Nanobody design against the Fe2+/Zn2+ uptake regulation protein

The target, Fe2+/Zn2+ uptake regulation protein: MWNVDEVLEKLKAKGYKLTSQRRAIIERLCGRKDHPTAEQLYNELKKDYPTISFATIYSTVQLLAELGYLQILTIDDKKSHFDPTPDMHAHFLCQGCGKLEDIEIIPEEAEKLKSLCAHRARIIEVFIYGLCPECDKG

The starting nanobody, numbered sequentially along its chain: QVKLEESGGGLVQAGGSLRLSCAASGSISGIDIMGWFRQAPGKEREFVADILLELNRAYYADSVKGRFTIYRDNYKNTVYLQMNSLKPEDTAVYYCNAIDEDEGEEYWGQGTQVTVSS

In silico complex, binder last:
Amino acid sequence: MWNVDEVLEKLKAKGYKLTSQRRAIIERLCGRKDHPTAEQLYNELKKDYPTISFATIYSTVQLLAELGYLQILTIDDKKSHFDPTPDMHAHFLCQGCGKLEDIEIIPEEAEKLKSLCAHRARIIEVFIYGLCPECDKG
Amino acid sequence: QVKLEESGGGLVQAGGSLRLSCAASGSISGIDIMGWFRQAPGKEREFVADILLELNRAYYADSVKGRFTIYRDNYKNTVYLQMNSLKPEDTAVYYCNAIDEDEGEEYWGQGTQVTVSS
């Protein structure tokens, strides 16, 4: 889980305006495991921050991704999902209901994945597509 | 006080293009974000695109990426939405939106109708 104040200081150092809206976005993302979309964040934050905007959400998410605090997932070709989990893991997408779930990659597996590439990998993404137990029952 | 005036809506066949304009006037120096939302009959107002003015960075709803382009005219305090490859599902009233984040103020235009026939 990130230190929110440290993240805000890094954003300020890059010249970004620190508003209550950007702090709220960062706080709402911290520790999330449900892979929120921009629409989910917008709807959650609109209640307390009536002027929350998609530009502020996307700009904040993109900056978090550039700083390594967040991964923008492209596993769902219809919507971007945000994953603030820093450790390497896999993602499962149920093609029946759209469920998006984290799958653990243990350290031994992670090292084997890194060893497949002769170059220094910055990002490794593992996407698994299929049916969850509920959708597989027919 | 900020006033937003939209223009450029109309009727167009599927596959066609339109350009919407939103001119901002009044106390505009504090506006941080300008953008577009749309609302089809019986549906909730949805985000289309916006632009963070200080960084001149545009952001889009996934449903319009690659087809729509938002951009500003620094000279006229005007934001445009270029809509290409229009589909019947793009039919909606399009609303211009402006936000002053520091003051917590949000402004809306009256809306302009876009109708895409099949």

All structures and effects on binding described here were predicted by computer rather than measured.

The first variant, D32G/E54Q/D102N/G104I, lowered predicted affinity relative to the starting nanobody, which remained the running best. D32 in CDR1 and D102 in CDR3 had each formed a salt bridge with the target's K17, while E54 had no consistent contact and G104 only grazed the target's T51. The variant could not be placed reliably. Removing the acids beside K17 may have hurt, but the mutations were not separated.

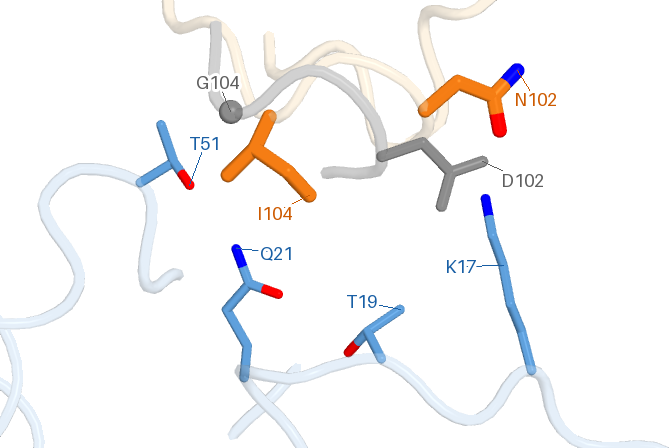
G104I and D102N laid onto the earlier pose near target K17, T19, Q21 and T51, with old side chains gray, new ones orange and target residues blue. Each close-up shows one of several predicted models, with close polar atoms joined by dashes; the text follows the consensus of the predictions, so the two can differ.

With R57S in CDR2, predicted affinity rose. The arginine had only brushed the target's Y16, Q62 and E66, whereas serine hydrogen-bonded to Q62. The binder's Y59 also gained packing against target A38 and F54 and a hydrogen bond to E39. A short polar side chain probably let CDR2 settle against the target's helices. This variant became the running best.

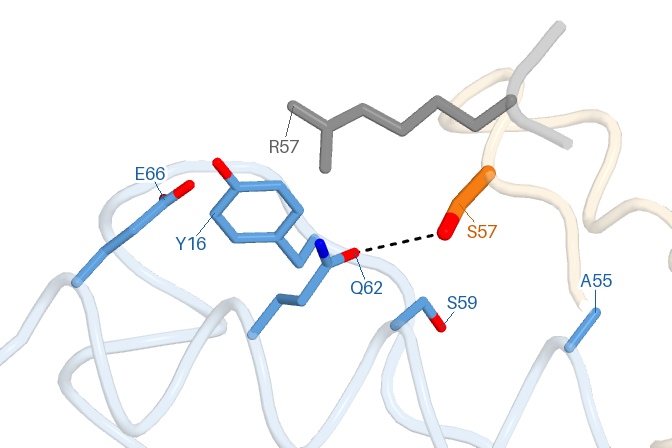
R57S with target Y16, S59, Q62 and E66.

S57R/Y59N/I99F/D102S brought a large fall in predicted affinity and was discarded. It replaced the serine bonded to target Q62, the tyrosine lying against A38, F54 and Y58, the CDR3 isoleucine resting on T51, and an aspartate paired with K17. No dependable pose emerged, and the loss could not be assigned to any one mutation.

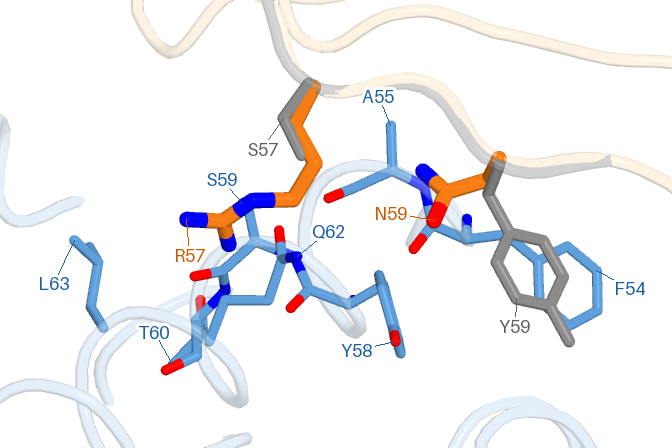
Y59N and S57R laid onto the earlier pose, with target F54, Y58 and Q62.

Predicted affinity fell steeply for I33H/D50Y/I51Y/Y59L, and the pose shifted. The binder's D50 had hydrogen-bonded to the backbone of target F54 and A55, but tyrosine merely lay against A55. Leucine at 59 kept only the contact with Y58, residue 33 moved from S53 to A55, and residue 51 lost its light touch on A55. In the framework, F47 left target F54 and D62 lost a salt bridge to K79. The added bulk may have displaced the binder, and nothing was kept.

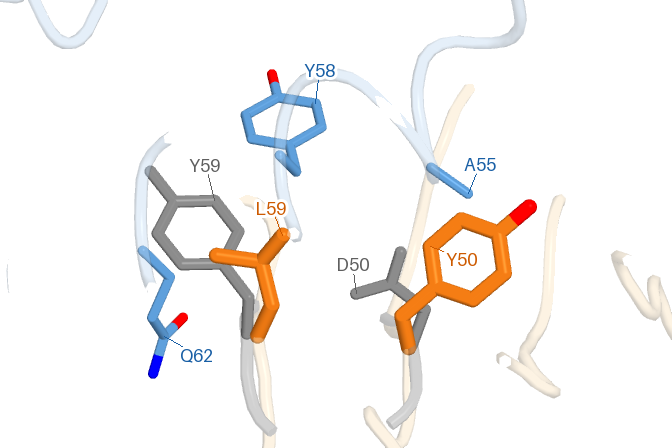
Y59L and D50Y with target A55, Y58 and Q62, the old binder laid onto the new pose.

I33V in CDR1 raised predicted affinity and joined R57S in the running best. Valine sat against the target's S53 as isoleucine had, and the binder's E101 gained a hydrogen bond to target T19. The smaller side chain may have allowed a closer fit, though the contacts did not clearly explain the gain.

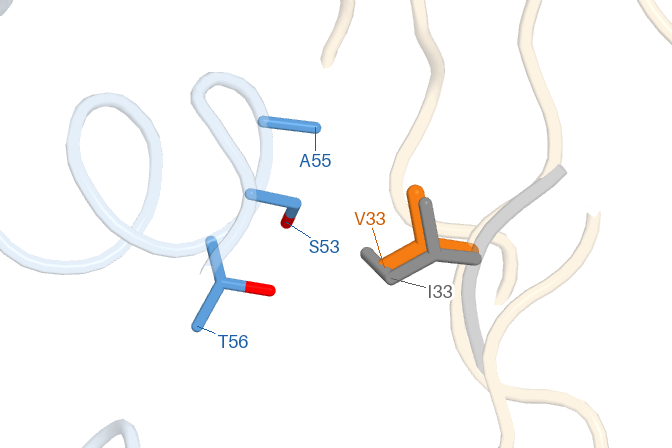
I33V with target S53, A55 and T56.

L52Y in CDR2 left predicted affinity about level. Leucine had rested on target A55 alone, while tyrosine also reached T56, S59 and R22, hydrogen-bonding to the arginine. The binder's L55 picked up target S59 as well. The broader contact brought no clear benefit, so the running best kept its leucine.

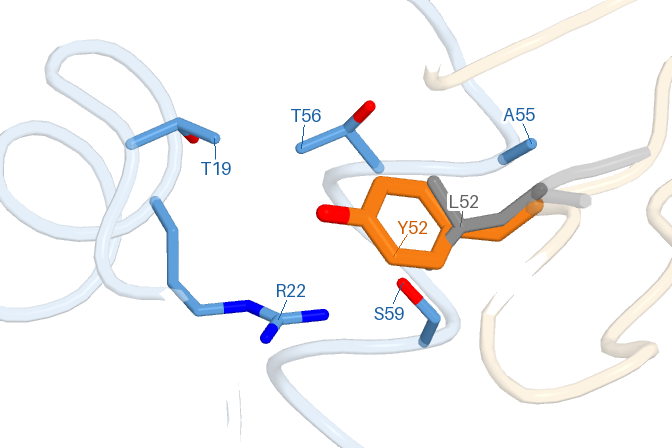
L52Y with target R22, A55, T56 and S59.

Predicted affinity rose with I28T/L52Y/E54S/G104E, and all these mutations were carried forward. Y52 covered target A55, T56 and S59, and the binder's V33 gained contact with A55. In CDR3, E104 hydrogen-bonded to target S20 where glycine had only skimmed T51, while E101 lost its bond to T19. E54 had by then formed a salt bridge with target R22 and a hydrogen bond to the K17 backbone, both of which serine gave up. Residue 28 made no lasting contact in either form. Since L52Y alone had been neutral, the gain presumably depended on one or more of its companions.

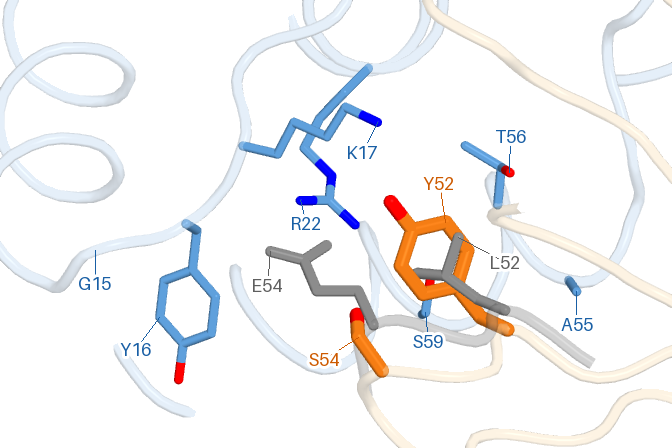
L52Y and E54S with target K17, R22, A55, T56 and S59.

Y59G lowered predicted affinity and was dropped. The tyrosine ring had lain against target A38, F54 and Y58, with a hydrogen bond to E39, whereas glycine kept only a faint contact with Y58. The binder's E101 regained its bond to T19, which apparently could not make up for the missing ring.

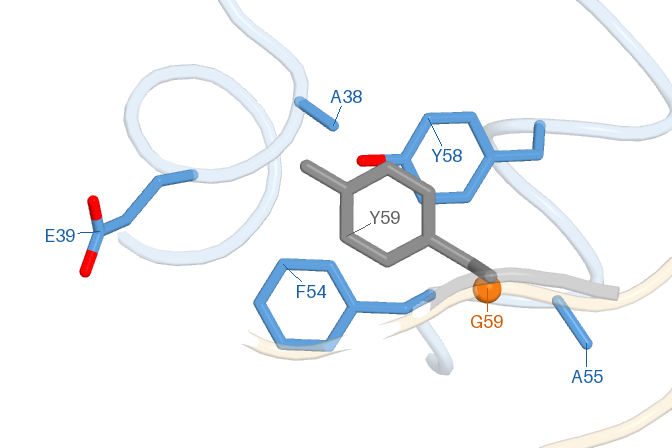
Y59G with target A38, E39, F54 and Y58.

For D50Y/Y52R/Y59F/D102E, predicted affinity fell sharply, leaving the running best unchanged. The mutations replaced the aspartate bonded to the backbone of target F54 and A55, the ring over A55, T56 and S59, the tyrosine bonded to E39, and an aspartate paired with K17. With no trustworthy pose and so many changes, the variant could not show whether phenylalanine was tolerated at 59.

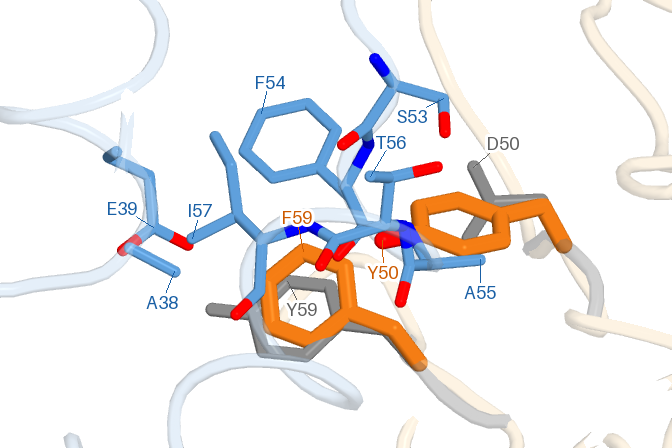
D50Y and Y59F laid onto the earlier pose, with target E39, F54 and A55.

I99T in CDR3 reduced predicted affinity and was not kept. Isoleucine had pressed against the target's T51, which the shorter, more polar threonine hardly reached, suggesting that nonpolar bulk was useful here. The binder's E101 also traded a backbone hydrogen bond to Q21 for a bond to T19. That T19 bond had now accompanied both a rise and falls, making it a poor guide.

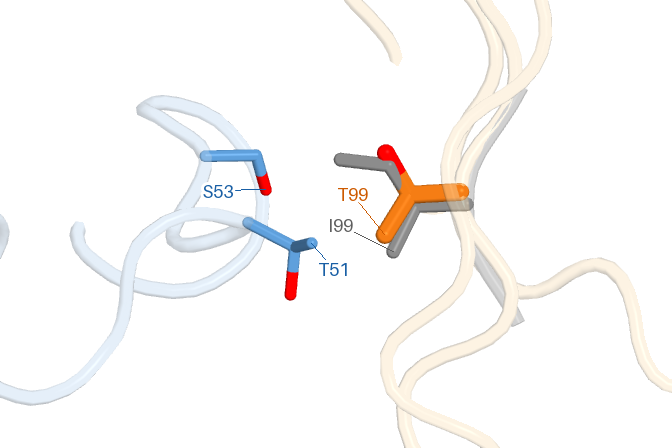
I99T with target T51 and S53.

The reversion Y52L caused a large drop in predicted affinity, so tyrosine stayed. In place of the ring's packing across target A55, T56 and S59, leucine made only glancing contact with A55 and S59, and the binder's S57 lost its contact with S59. The same exchange had mattered little earlier. Perhaps the ring became important once E54 no longer held CDR2 to K17 and R22, although that link was not tested alone.

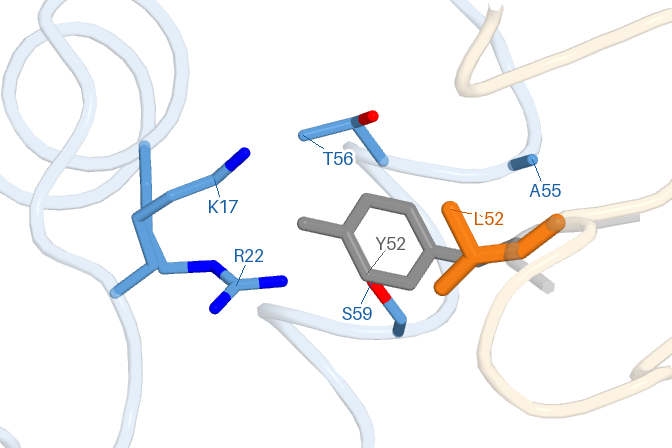
Y52L with target R22, A55, T56 and S59.

D50Y on its own lowered predicted affinity greatly and was rejected. The binder took a different pose, with tyrosine hydrogen-bonding to the backbone of target A55 and lying against S59, but no longer engaging F54. F54 and A55 lie at the start of a helix, where exposed backbone NH groups typically suit a small carboxylate. A bulky ring probably could not fill that role, which may also help explain the earlier losses involving D50Y.

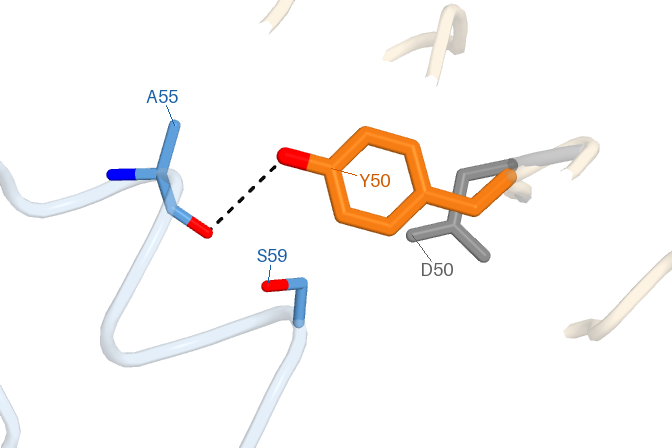
D50Y with target A55 and S59, the old binder laid onto the new pose.

Predicted affinity fell a long way with Y59K, which was set aside. Lysine left the tyrosine's site at target A38, E39, F54 and Y58 for Q62 and L63, forming no salt bridge with E39 despite its charge. The binder's D32 gained packing against K17, but V33 lost A55 and S57 lost S59. A flexible chain seemed a poor substitute for the flat ring.

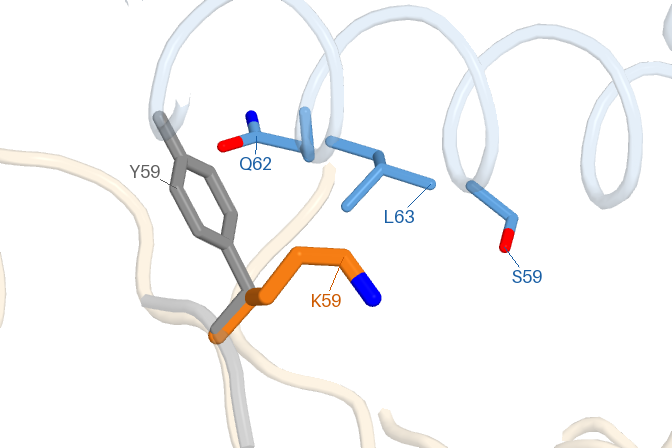
Y59K with target S59, Q62 and L63, the old binder laid onto the new pose.

D102E made little difference to predicted affinity, and the running best kept its aspartate. The longer glutamate lost the salt bridge to target K17 and only brushed T19. That bridge therefore appeared dispensable, at least with the charge preserved and the binder's D32 still available to K17.

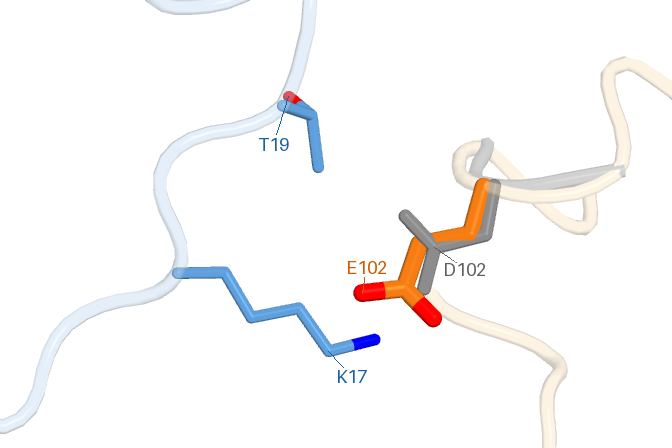
D102E with target K17 and T19.

Under Y59E, predicted affinity fell, and the mutation was not adopted. Glutamate still lay against target F54 and Y58 but lost A38 and the hydrogen bond to E39, whose like charge may have repelled it. The binder's V33 also came away from A55, and Y52 and S57 from target S59, suggesting that the tyrosine helped seat its neighbours.

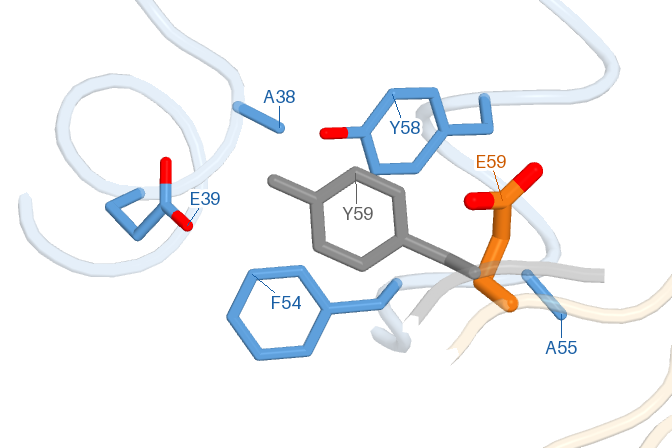
Y59E with target A38, E39, F54 and Y58.

The best design overall carried I28T/I33V/L52Y/E54S/R57S/G104E. Its predicted affinity was far above that of the start, and its modelled interface was moderately confident.

Its sequence: QVKLEESGGGLVQAGGSLRLSCAASGSTSGIDVMGWFRQAPGKEREFVADIYLSLNSAYYADSVKGRFTIYRDNYKNTVYLQMNSLKPEDTAVYYCNAIDEDEEEEYWGQGTQVTVSS

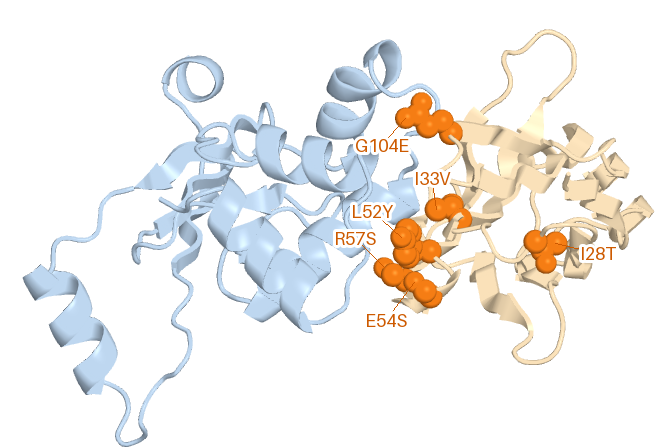
The final complex, with the target pale blue, the binder pale orange and side chains that differ from the start as orange spheres.

Overall, the predictions favored a binder whose CDR2 fitted closely along the target helix running from F54 to Q62. That meant aspartate at binder position 50 for the backbone of F54 and A55, tyrosine at 59 for A38, E39, F54 and Y58, and a small polar serine at 57 for Q62. In the final background they also favored tyrosine at 52 across A55, T56 and S59. Around this core, valine at 33 suited target S53 and A55, isoleucine at 99 suited T51, and the framework's F47 rested on F54. The acidic binder residues D32, E101, D102 and E104 met the target's K17 to Q21 stretch, though the D102 salt bridge seemed optional and E104 was never tested alone. The predictions argued against a bulky ring at 50, glycine or a charged residue at 59, arginine at 57, threonine at 99, and a return to leucine at 52 in the final design.